# Nanobody substitutions against a Caryophyllales 21 kDa protein-like target

The nanobody covered a helical surface on a 21 kDa protein-like target from Caryophyllales, where methionine and tyrosine lay among small residues and acidic side chains. All structures were modelled, and every change in binding described here was computed rather than measured.

Target sequence, possibly a single domain: MKTSFPQTLISLFLIFHSFNLSLASTKPNTVNTSFIKKCCSTTTYPTLCFATLSGHAAQIQNNPKRLAAKALVIALIEAKSAAQTTARLSKSRELTPSEKAALSDCTMSVESSAAQLQRSIQEMGGAPAYTDMEASDVETWTSTALTYAGTCKEAFEGSNMNGNVKILVQRKIVKLSQLTSNALALVKRYYVSAATNAHHNHNNNHP

Starting nanobody sequence: QVQLQESGGGLVQPGGSLRLSCAASGTGRRIILLGWYRQAPGKERELVASIFFGGTTKYAESVEGRFTISRDNVKNTLYLQMNSLKPEDTAMYYCRDKPTNSWGQGTQVTVSS

Numbering is sequential along each chain and follows no antibody convention. Each candidate carried one substitution in the binder and was compared with the reference, the best design up to that point.

## 1. G28T

G28T in CDR1 was predicted to diminish binding, and the starting design remained the reference. Neither glycine nor threonine made lasting contact with the target, so the contacts did not explain the loss.

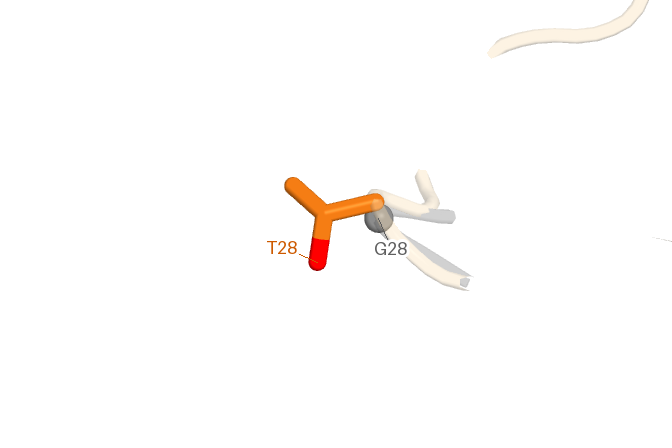
G28T, with no target residue near enough to draw; close-ups show the old side chain in gray, the new one in orange and target residues in blue. In every panel, a dashed line is a polar contact in that particular model; only those that persist from model to model count as bonds in the text.

## 2. T100I

The CDR3 substitution T100I ranked higher and was carried forward. Threonine had only grazed target T144 and Y148, whereas isoleucine packed against both. The larger, nonpolar side chain probably made better use of the methyl group and aromatic ring offered there.

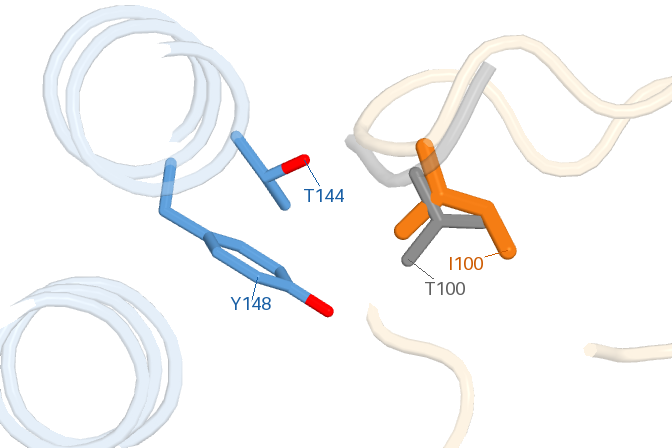
T100I beside target T144 and Y148.

## 3. F53L

F53L in CDR2 was strongly disfavored by the calculation and was not kept. Both side chains rested on target M108, so no partner was lost. Methionine often packs well on aromatic faces, and the smaller, branched leucine may have been a poor substitute for the flat ring.

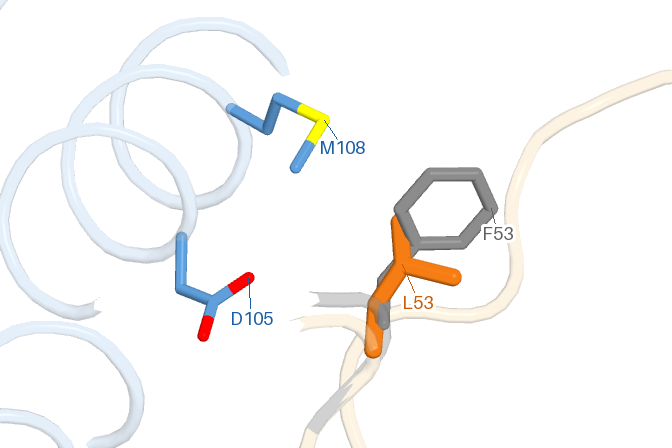
F53L with target D105 and M108.

## 4. R29Y

With R29Y in CDR1, the candidate ranked lower, and arginine stayed. Tyrosine, like arginine, merely brushed target Y148. The new ring gained no real packing, but the contacts gave no clear reason for the decline.

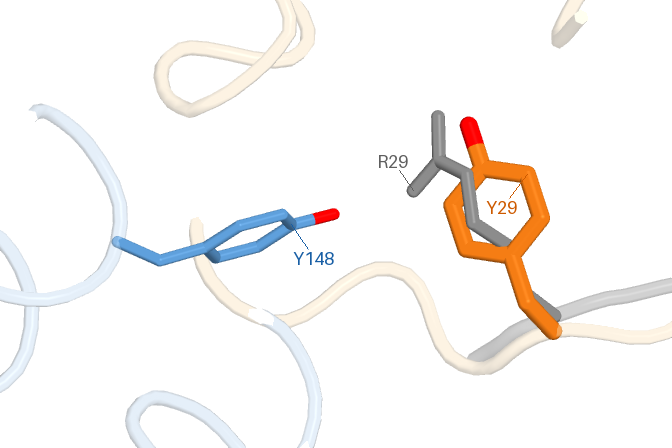
R29Y near target Y148.

## 5. I100V

I100V left predicted binding about the same, and the reference kept isoleucine. Valine still packed against target Y148 but no longer against T144. This suggested that a shorter aliphatic side chain sufficed as long as it reached the tyrosine.

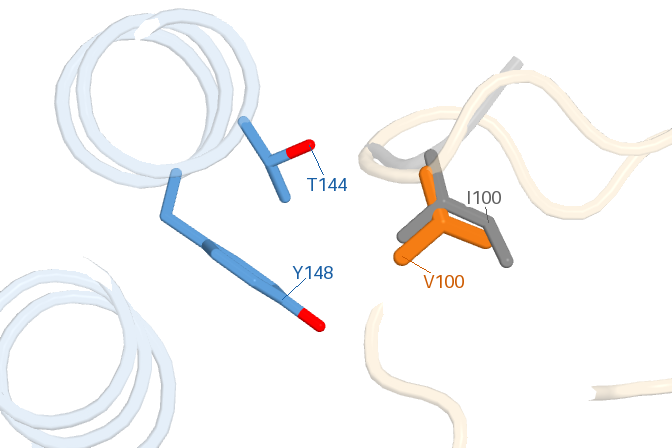
I100V with target T144 and Y148.

## 6. I100Y

The calculation disfavored I100Y, which was discarded. Tyrosine preserved the packing on target T144 but gave up Y148, the reverse of valine. Together with the starting threonine, these variants implied that Y148 was the more valuable partner and that a compact hydrophobic group engaged it best.

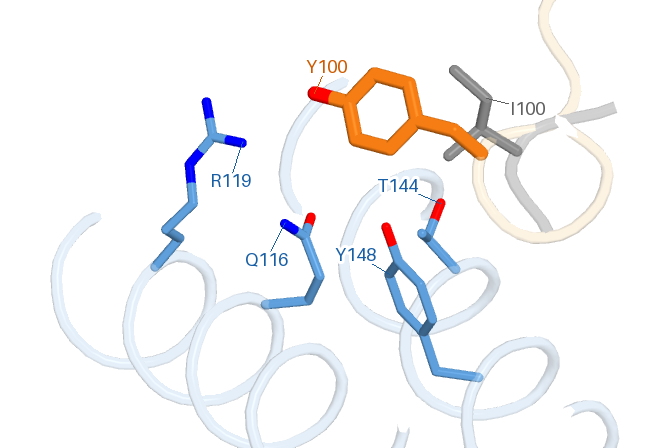
I100Y with target Q116, R119, T144 and Y148.

## 7. K98F

K98F in CDR3 was predicted to diminish binding sharply, so lysine was retained. It had formed a salt bridge with target E154, which an uncharged phenylalanine could not supply. Loss of that charge pair was a plausible cause, although the candidate could not be placed reliably on the target and its contacts remained uncertain.

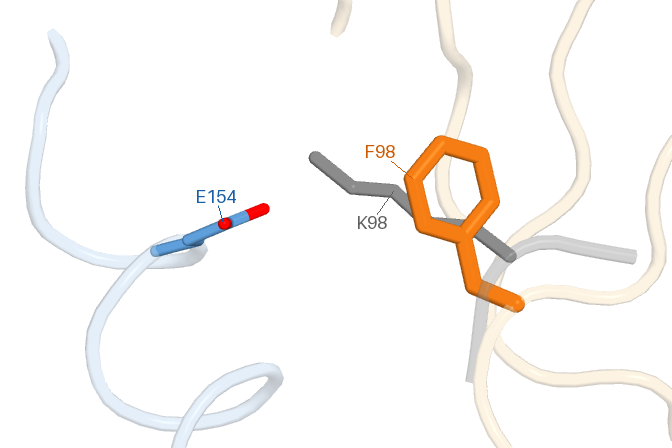
K98F with target E154.

## 8. T56I

The candidate bearing T56I in CDR2 ranked about level with the reference and was not adopted. Threonine had made glancing contact with target A101 and D105, while isoleucine settled against A101 and A102. Added packing on these small side chains apparently brought little net benefit.

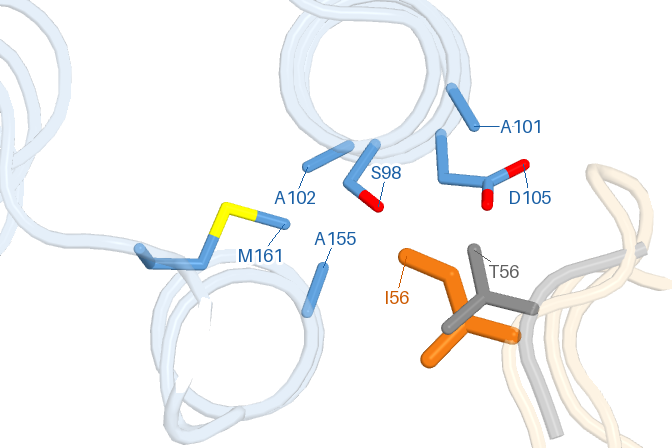
T56I with nearby target residues, including A101, A102 and D105.

## 9. G54S

G54S in CDR2 was predicted to boost binding, and it joined T100I in the reference. Serine preserved the backbone hydrogen bond that glycine had made to target D105, added a side-chain hydrogen bond to the same residue and packed against target A101. A small hydroxyl donor suits an aspartate, and the gain probably came from adding these interactions without disturbing the existing bond.

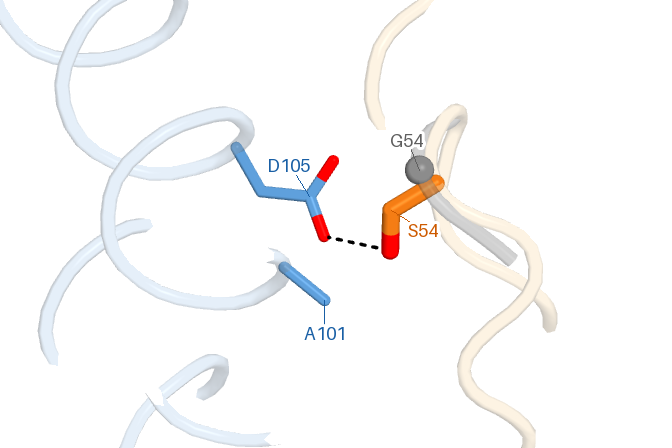
G54S beside target A101 and D105.

## 10. P99A

P99A in CDR3 ranked lower and was dropped. Proline had lain against target Y148 and T151, but alanine reached only Y148. The lost packing may have accounted for the result, perhaps together with greater loop flexibility once the proline ring was gone.

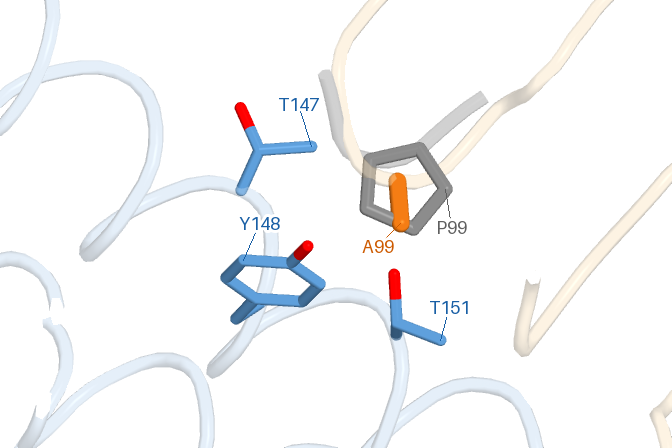
P99A with target T147, Y148 and T151.

## 11. F52R

The CDR2 substitution F52R ranked far lower, leaving the reference unchanged. Phenylalanine had packed across target D105, T151, E154 and A155. Arginine kept the packing on D105 and A155 and donated a hydrogen bond to the backbone of T151, but no longer packed on T151 or E154. It formed no salt bridge with either acid, suggesting that this site needed a broad nonpolar surface more than a positive charge.

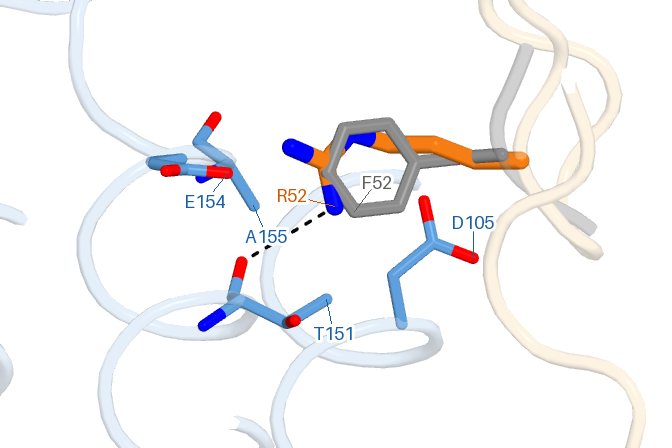
F52R among target D105, T151, E154 and A155.

## 12. I32R

I32R in CDR1 was heavily disfavored by the calculation and was set aside. Isoleucine had nestled against target M108, S109 and Y148, whereas arginine only skimmed M108.

The effects spread to other positions. Binder R30 lost its packing on target M108, and binder I100 lost its packing on target Y148. Meanwhile, binder F53 gained packing on target D105 and S109 and a backbone hydrogen bond to D105. The long, charged side chain probably fitted this largely nonpolar site so poorly that the binder shifted.

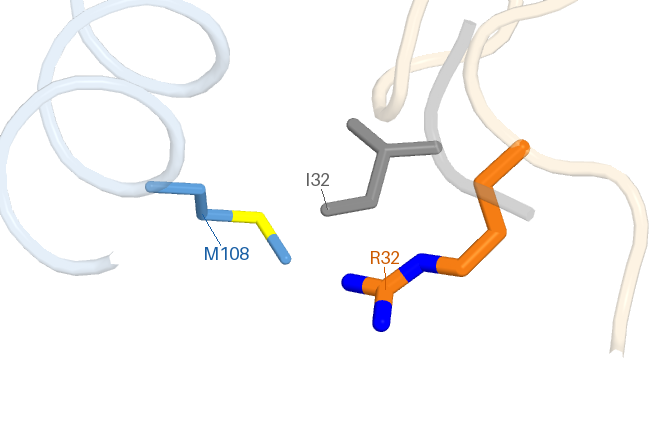
I32R near target M108, with the previous binder superimposed on the new pose.

## 13. R30N

R30N in CDR1 made no appreciable difference to predicted binding, and the reference stood. Asparagine packed on target M108 as arginine had, so this contact appeared to require neither a positive charge nor a long side chain.

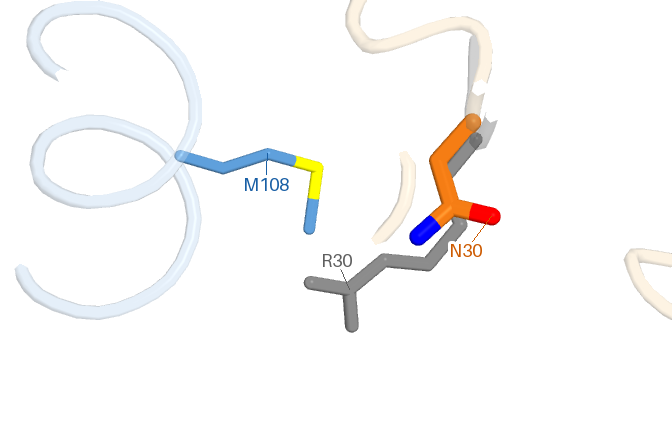
R30N beside target M108.

## 14. R29P

The calculation neither favored nor disfavored R29P, and it was not carried forward. Proline retained a marginal contact with target Y148 and added an equally faint one with Q116. Position 29 thus seemed peripheral, although its contacts did not reveal why proline was tolerated and tyrosine was not.

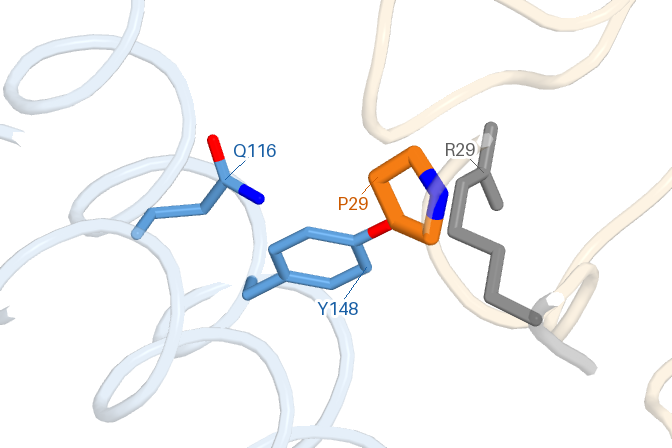
R29P near target Q116 and Y148, with the previous binder superimposed on the new pose.

## 15. L33N

L33N in CDR1 was predicted to diminish binding greatly, and leucine stayed. Leucine had packed against target T151, and asparagine exchanged that contact for a hydrogen bond to target E154. The bond probably could not repay both the lost packing and the cost of removing water from a polar amide.

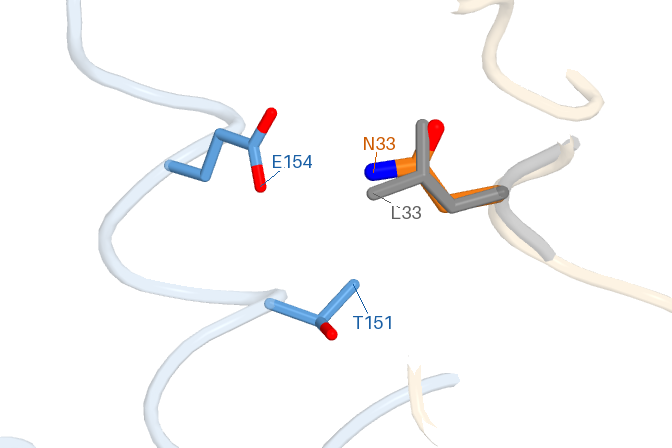
L33N with target T151 and E154.

## Final design

The best design overall was candidate 9, which combined T100I and G54S. It ranked far higher than the starting nanobody, and its interface was predicted with confidence. In this final model, binder I100 packed on target Y148, although its earlier packing on T144 was no longer seen.

Final nanobody sequence: QVQLQESGGGLVQPGGSLRLSCAASGTGRRIILLGWYRQAPGKERELVASIFFSGTTKYAESVEGRFTISRDNVKNTLYLQMNSLKPEDTAMYYCRDKPINSWGQGTQVTVSS

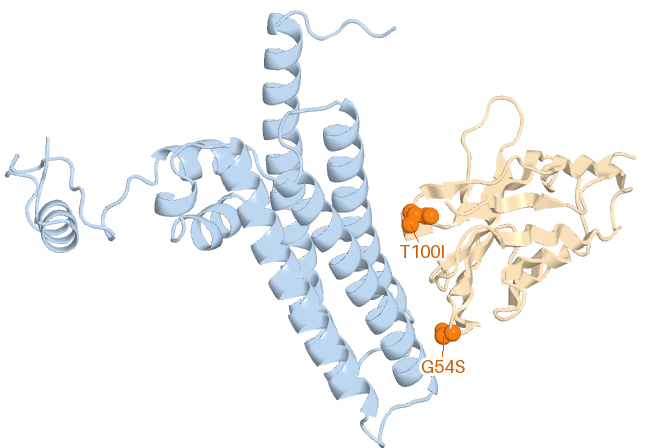
The final complex, with the target in pale blue, the binder in pale orange and the side chains introduced by G54S and T100I as orange spheres.

## What the target wanted from a binder

The predictions favored a hydrophobic core over target M108, Y148 and T151. On the binder, this meant aromatic rings at 52 and 53, aliphatic side chains at 32 and 33, proline at 99, and isoleucine or valine at 100. Polar groups were favored at specific acidic partners: binder K98 paired with target E154, and the small hydroxyl of binder S54 with target D105. Binder positions 30 and 56 each tolerated the one alternative tried, without gain.

The predictions weighed most heavily against arginine at binder positions 32 or 52, asparagine at 33, leucine in place of the ring at 53, and phenylalanine in place of the charge at 98. Threonine at 28, tyrosine at 29 or 100, and alanine at 99 carried smaller penalties. Overall, a new hydrogen bond was favored where it supplemented existing contacts and disfavored where it came at the expense of hydrophobic packing.